# Shaping a nanobody against an archaeal DUF655 protein

The target is a DUF655 domain-containing protein from a Micrarchaeota archaeon. Its site combines a largely hydrophobic strand and loop with a polar, charged loop that runs into a helix.

Target sequence: MEEFAYVLDIVPFGDREGTAVYLIGLKYTLLKAKAKEKVPIKIGQRTYVGKDLEKREIVEKIRGRVDYDNLSEGARQNLKDVLKLIVKEKEKEFVEFLNKAKAISVRTHQLDFIPYVGKKTKKAILAEREKRPFESFEDVKARTGMDPVEAFAEKLYREISGRDVVKFFVVRF

Starting nanobody, 115 residues: QVQLVESGGGLVQAGGSLRLSCAASGFTFSNKEMYWYRQAPGKEREWVAAISYFGDYIEYADSVKGRFTISRDNAKNTVYLQMNSLKPEDTAVYYCYVYKGKAYWGQGTQVTVSA

Predicted complex (target, then binder):
Amino acid sequence: MEEFAYVLDIVPFGDREGTAVYLIGLKYTLLKAKAKEKVPIKIGQRTYVGKDLEKREIVEKIRGRVDYDNLSEGARQNLKDVLKLIVKEKEKEFVEFLNKAKAISVRTHQLDFIPYVGKKTKKAILAEREKRPFESFEDVKARTGMDPVEAFAEKLYREISGRDVVKFFVVRF
Amino acid sequence: QVQLVESGGGLVQAGGSLRLSCAASGFTFSNKEMYWYRQAPGKEREWVAAISYFGDYIEYADSVKGRFTISRDNAKNTVYLQMNSLKPEDTAVYYCYVYKGKAYWGQGTQVTVSA
């Protein structure tokens, strides 16, 4: 399911066999794992977590998926900053969201649910994308004043932590 | 400033029960996952149980599963270990543990289970 993930936290003695590592995959799956012994690990590190055990550099055993409330304190505190790394890596997908965002109803628009996007910024996004599609986060910021990394990381954080009912990016059971 | 104080240990016959407590201070207890470890003479510290900050996710070592119950009271800043059906091999010093930038261990409480 997840092939690559970012390290959220490292908890010595947090796993029954040693050091626990908490991770978030590129598809936003939260994972708890047992870390390999004597391997340096840092918060925000990108690592392989797929089925090819030979490719795993820091994860020895994946213990399973966890919910936000089952994360360590450090993992919860680091989640938004690490999500910024994922948003930057997936720039193309989030720029495409801004270019294709649409009305949900007569009174609501998908952009209404993106943090830090007020009425003025919403109007700018819609007007500017009609002139020509956004090409990058830098282009979005220059033409609208929106900071997409901050906005989308916050949106993902709210979806993962259960603070938002309306979800666009995180698939939950 | 982080302090963990275990209590409730003692001498008990095989088959008996004990309840350990760990009083925590110096950090926001209700935000932290908590752990019990134990150490028998001449052996390394052994993981016993873990509990999430909210108390809804719990893990046990295989050797204690079904006999021990970890719980917490966030209003009292206390984590508990209810130990039932005790065996001589449960004899150890029991430690409460938390990681907050570095490892913090309590002083431990002795549990001795006689045959």
């Amino acid at each position: 399911m997840e092939e690559f993930a970012y390290v959220l936290d490292i908890v010595p003695f947090g796993d029954r066999e040693g050091t626990a590592v908490y991770l978030i995959g590129l598809k936003y799956t939260l994972l708890k794992a047992k870390a390999k012994e004597k391997v340096p690990i840092k918060i925000g590190q990108r690592t392989y977590v797929g089925k090819d055990l030979e490719k795993r550099e820091i994860v020895e055993k994946i213990r399973g998926r966890v919910d936000y409330d089952n994360l360590s304190e450090g993992a919860r505190q680091n989640l938004k900053d690490v999500l910024k790394l994922i948003v930057k890596e997936k720039e193309k997908e989030f720029v495409e969201f801004l270019n294709k965002a649409k009305a949900i109803s007569v009174r609501t628009h998908q952009l209404d649910f993106i943090p830090y996007v007020g009425k003025k910024t919403k109007k700018a996004i819609l007007a500017e994308r009609e002139k020509r599609p956004f090409e990058s986060f830098e282009d979005v910021k220059a033409r609208t004043g929106m900071d997409p990394v901050e906005a989308f990381a916050e949106k993902l954080y709210r979806e993962i932590s259960g603070r938002d009912v309306v979800k666009f990016f995180v698939v939950r059971f | 400033q982080v302090q963990l104080v275990e209590s409730g240990g003692g001498l008990v016959q095989a088959g008996g029960s004990l309840r350990l407590s760990c009083a925590a201070s110096g950090f926001t207890f209700s935000n932290k996952e908590m752990y019990w470890y134990r150490q028998a003479p001449g052996k390394e510290r052994e993981w016993v149980a873990a509990i999430s900050y909210f108390g809804d996710y719990i893990e046990y070592a295989d050797s204690v599963k079904g006999r021990f119950t970890i719980s917490r009271d966030n209003a009292k800043n206390t984590v508990y270990l209810q130990m039932n059906s005790l065996k001589p091999e449960d004899t150890a010093v029991y430690y409460c543990y938390v990681y907050k930038g570095k490892a913090y261990w309590g002083q431990g409480t002795q549990v001795t289970v006689s045959a």

Numbering runs sequentially along each chain, without an antibody scheme. Every structure and binding outcome here comes from computation rather than experiment.

At the start, binder Y35, Y37, Y97, Y99 and W105 gather around the target's V11 to G14. On the polar side, binder Y53 and Y57 meet target D69 and N70, while binder K32 and K100 form salt bridges with target E73.

## 1. Y53I and D56L

Is it true that Y53I with D56L is predicted to bind more poorly than the starting design?

Prediction: Yes, it binds more poorly. In CDR2, binder Y53 hydrogen-bonds to target D69 and rests against D69 and R76; isoleucine keeps only the R76 contact. Position 56 stays marginal. Elsewhere, binder S52 and F54 gain packing, E33 loses a hydrogen bond, and E59 switches its salt bridge from target K32 to R16. Neither change is isolated, and neither is kept.

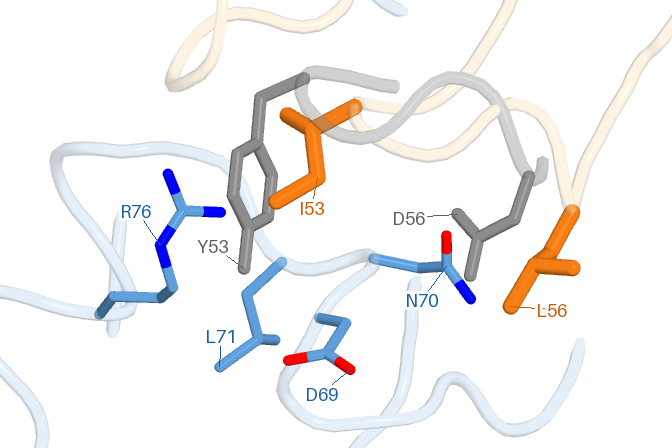
Y53I and D56L near target D69, N70 and R76, with old side chains gray, new ones orange and target residues blue. These views use one predicted model apiece and draw its polar contacts as dashes; the text counts only contacts that most of the models share.

## 2. D56I

Does D56I tend to improve or spoil predicted binding?

Prediction: It tends to improve it. Binder D56 only grazes target D69 and N70, and isoleucine makes no lasting contact. Its neighbour Y57, however, gains a hydrogen bond to target D67 and packing against D67 and D69. Removing a negative charge may help CDR2 settle beside this acidic loop. D56I enters the working design.

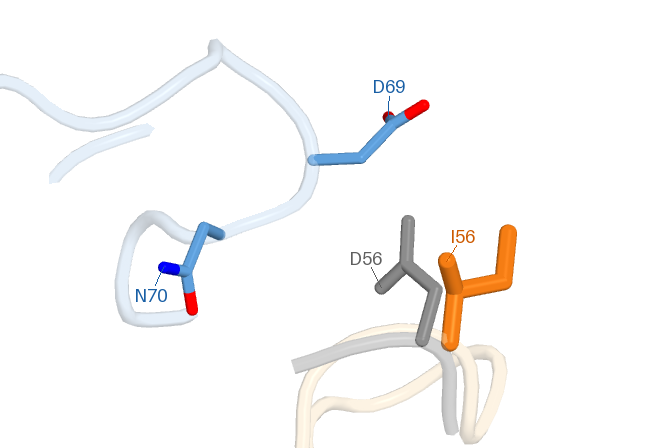
D56I beside target D69 and N70.

## 3. Y53W

Does Y53W damage modelled binding?

Prediction: It does; binding suffers greatly. Tryptophan still lies against target D69 and R76, but its hydrogen bond goes to the backbone of D69. The larger ring may fit less well, though these similar contacts hardly explain so large a loss. Binder Y53 stays.

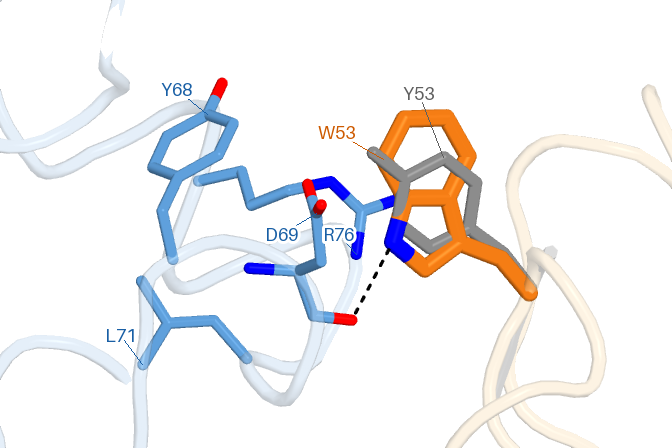
Y53W among target Y68, D69, L71 and R76.

## 4. Y35D and Y99F

Should we expect Y35D with Y99F to be affinity-enhancing, affinity-reducing or neutral?

Prediction: Strongly affinity-reducing. Beforehand, Y35 in CDR1 covers target G14, and Y99 in CDR3 covers target V11 and P12. Afterwards, the binder cannot be placed reliably. A carboxylate may be costly on this nonpolar surface, but we cannot separate the two changes. Both are dropped.

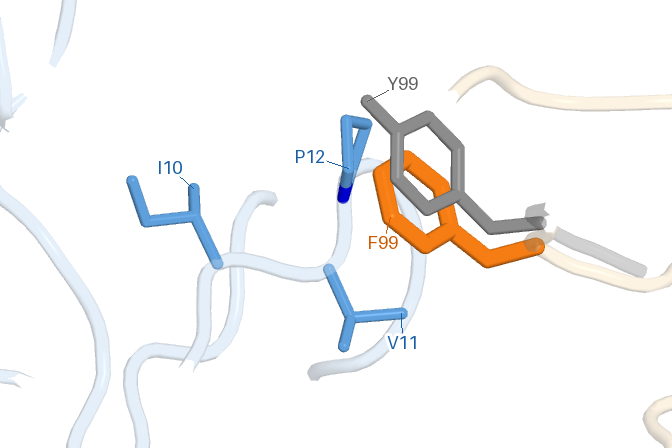
Y99F laid onto the earlier design's pose, beside target I10, V11 and P12.

## 5. S52R

A colleague expects S52R to bind more poorly than the working design. Do you agree?

Prediction: Yes, it binds far more poorly. Binder S52 in CDR2 just brushes target D69 and N70, and with arginine no convincing complex emerges. A positive charge might seem suited to an acidic loop, but there is probably too little room. Serine remains.

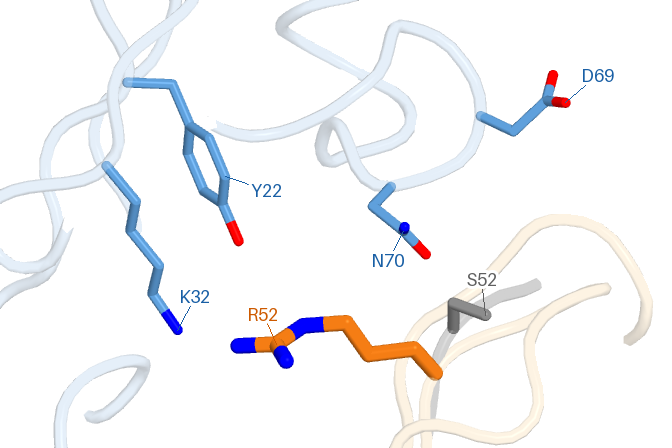
S52R with target Y22, K32, D69 and N70.

## 6. Y99S

Would you expect Y99S to improve or spoil binding?

Prediction: It spoils it badly. Serine gives up the ring's contacts with target V11 and P12, the binder shifts, and its Y57 no longer rests against target D67. The large ring apparently helps position the whole nanobody, and it is retained.

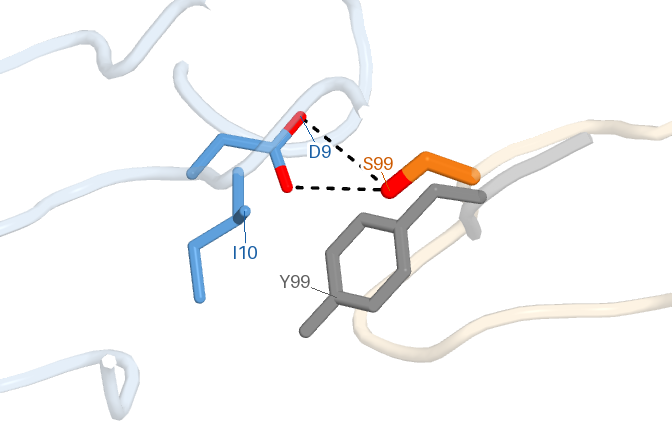
Y99S near target D9 and I10, with the old binder laid onto the new pose.

## 7. K32R and Y97I

Do the binder changes K32R and Y97I damage predicted binding?

Prediction: They do; binding suffers severely. Binder K32 in CDR1 pairs with target E73, while Y97 in CDR3 hydrogen-bonds to the target's P12 backbone and contacts P12 and F13. The variant has no dependable placement. Arginine keeps the charge whereas isoleucine loses both ring and hydroxyl, so Y97I is the likelier cause, although this pair cannot prove it. Neither is kept.

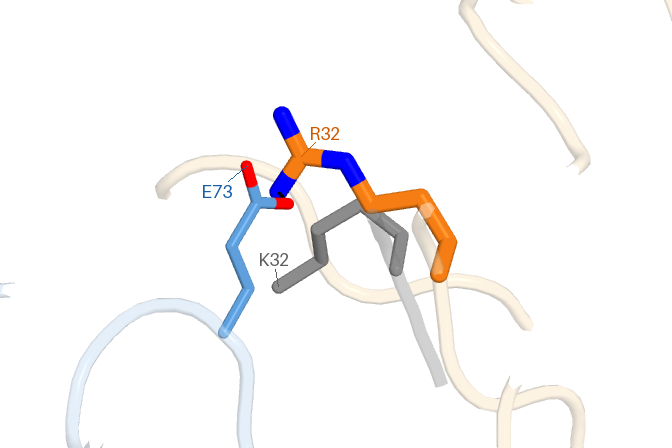
Binder K32R beside target E73.

## 8. S52G

How would you classify the computed effect of S52G: affinity-enhancing, affinity-reducing or neutral?

Prediction: Sharply affinity-reducing. Glycine loses serine's faint touch on target D69 and N70. Binder Y57 also loses its hydrogen bond to target D67 and its packing against D67 and D69. Taken with arginine, this suggests that serine supports CDR2 while fitting a tight space. S52 stays.

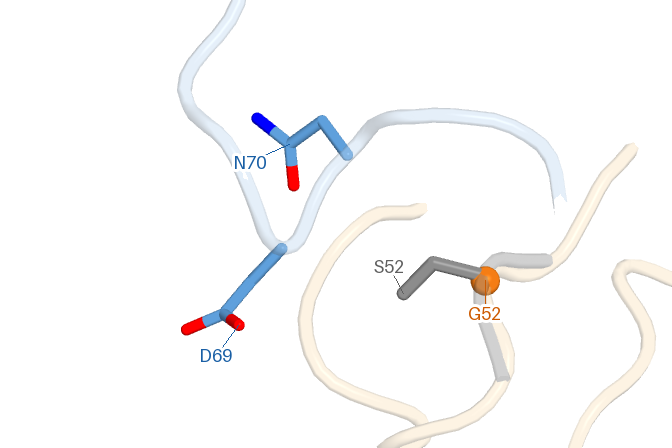
S52G next to target D69 and N70.

## 9. Y57H

Is my colleague right to expect poorer binding from Y57H than from the working design?

Prediction: Yes, much poorer. Binder Y57 spans target D67, D69 and N70 and hydrogen-bonds to D67. With histidine, the bound arrangement becomes uncertain. The smaller ring probably cannot provide the same coverage and reach, and tyrosine is kept.

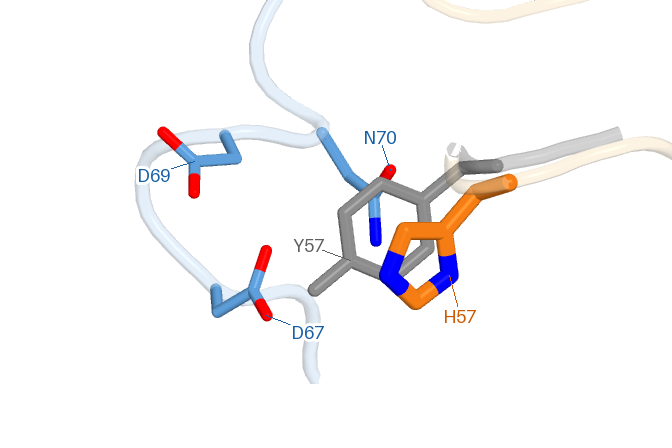
Y57H alongside target D67, D69 and N70.

## 10. Y53E

Does Y53E tend to improve modelled binding, or spoil it?

Prediction: It tends to spoil it, by a wide margin. No trustworthy complex remains to inspect. Glutamate removes the ring that lies against target D69 and R76, and although it could attract R76, it plausibly repels D69. The working design is unchanged.

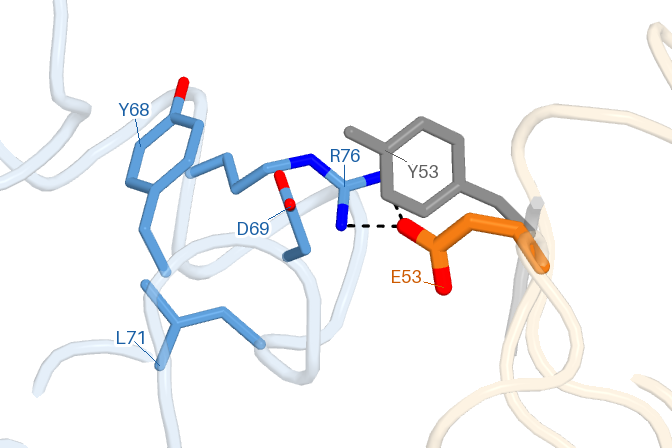
Y53E near target Y68, D69, L71 and R76.

## 11. A103K

What is your assessment: does A103K damage predicted binding?

Prediction: It doesn't; binding improves. Binder A103 in CDR3 has no consistent contact, whereas lysine reaches target P12 and F13. No salt bridge appears, so the benefit probably comes from lysine's long hydrocarbon stem lying against these nonpolar rings. A103K joins D56I in the working design.

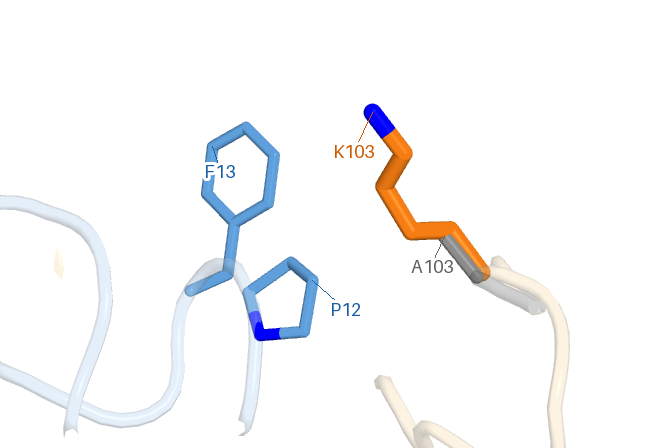
A103K beside target P12 and F13.

## 12. Y53K

Is Y53K predicted to enhance affinity, reduce it or leave it alone?

Prediction: It reduces affinity greatly. Lysine could in principle replace tyrosine's hydrogen bond to target D69 with a salt bridge, yet the binder finds no reliable position. Loss of the ring and repulsion from target R76 are both plausible reasons. The change is discarded.

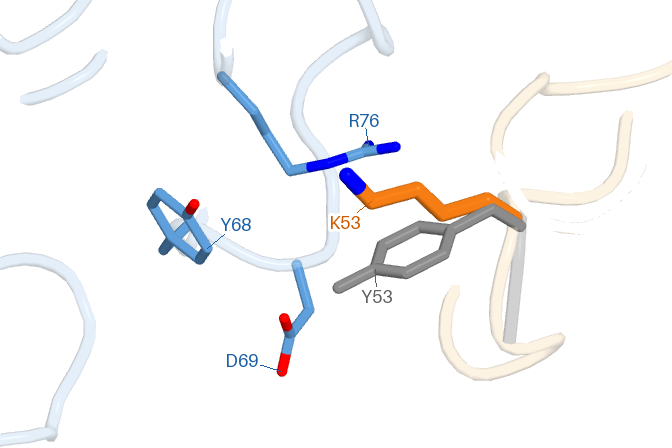
Y53K laid onto the earlier design's pose, near target Y68, D69 and R76.

## 13. N31L and Y53R

Is it true, as a colleague thinks, that N31L with Y53R has poorer predicted binding than the working design?

Prediction: Yes, your colleague is right. In CDR1, leucine preserves N31's packing against target E73 and its backbone hydrogen bond to target R76. Binder R53 forms a salt bridge with target D69 but presses against the positive R76, and binder Y57 loses its packing on D69. Repulsion may offset the new bridge, though N31L could also contribute. Neither is carried forward.

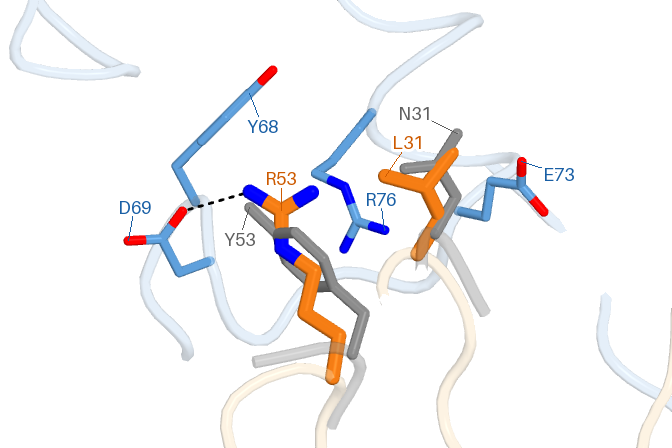
Y53R and N31L with target Y68, D69, E73 and R76.

## 14. Y97V

Should we expect Y97V to improve or spoil binding?

Prediction: It spoils it severely. Binder Y97 hydrogen-bonds to the target's P12 backbone and leans on F13; with valine, the model cannot settle on a complex. As with isoleucine earlier, hydrophobicity alone seems a poor substitute for tyrosine's reach and hydroxyl. Y97 stays.

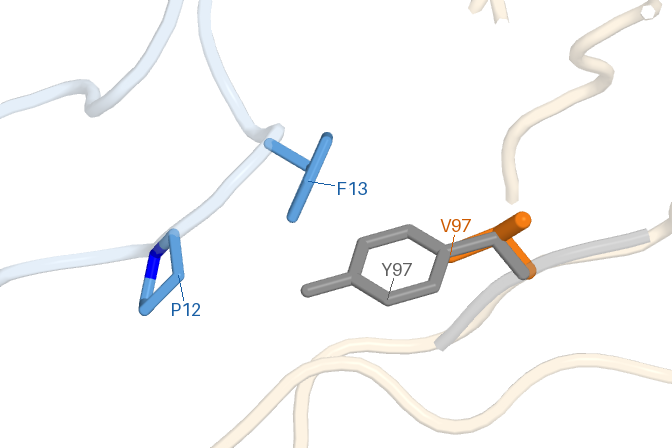
Y97V laid onto the earlier design's pose, beside target P12 and F13.

## 15. Y35F and F54L

Do Y35F and F54L together damage computed binding?

Prediction: They don't; binding improves. Binder F35 covers target G14 as tyrosine does, and L54 in CDR2 touches target D69 as phenylalanine does. The hydroxyl at 35 and the ring at 54 seem dispensable, but the contacts do not explain the gain, and neither change can take sole credit. Both are kept.

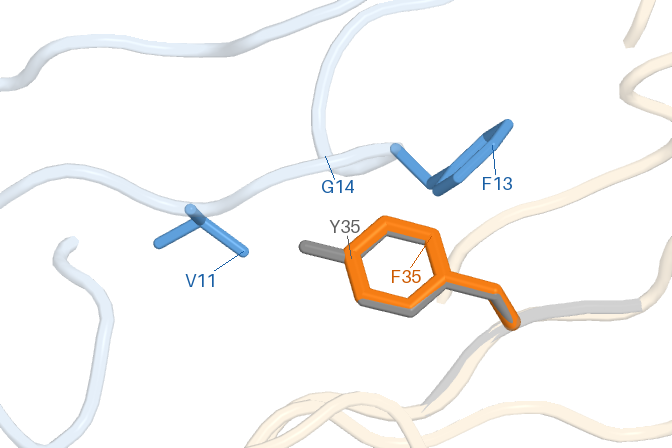
Y35F near target V11, F13 and G14.

## What does this target want from a binder?

The best design carries Y35F, F54L, D56I and A103K. It is predicted to bind far better than the start, with a confidently modelled interface.

Final sequence: QVQLVESGGGLVQAGGSLRLSCAASGFTFSNKEMFWYRQAPGKEREWVAAISYLGIYIEYADSVKGRFTISRDNAKNTVYLQMNSLKPEDTAVYYCYVYKGKKYWGQGTQVTVSA

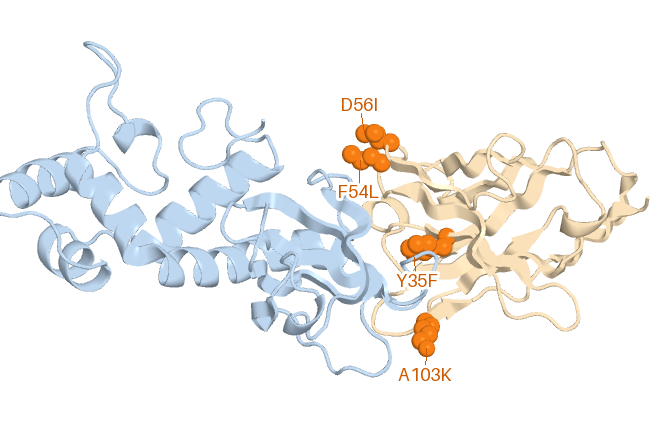
The whole final complex, with the target pale blue, the binder pale orange and side chains that differ from the start as orange spheres.

Around target V11 to G14, the predictions favor a broad aromatic surface: binder F35, Y37, Y97, Y99 and W105, extended by the long side chain of K103. Y37 and Y97 also hydrogen-bond to the target's backbone.

At the target's acidic loop, they favor tyrosine at binder positions 53 and 57, combining flat packing with hydrogen bonds to target D69 and D67. Serine at 52 and isoleucine at 56 appear to help indirectly, and leucine is accommodated at 54. Binder K32 and K100 pair with target E73, and binder E59 with target K32, although no design tests these bridges in isolation.

The predictions disfavor replacing binder Y53 with a charged, aliphatic or larger side chain, shrinking Y57, Y97 or Y99, and putting glycine or arginine at 52. Aspartate at 35 is also suspect, though it appears only alongside another change. Overall, they favor keeping the tyrosines at 53, 57, 97 and 99 and adjusting the residues around them.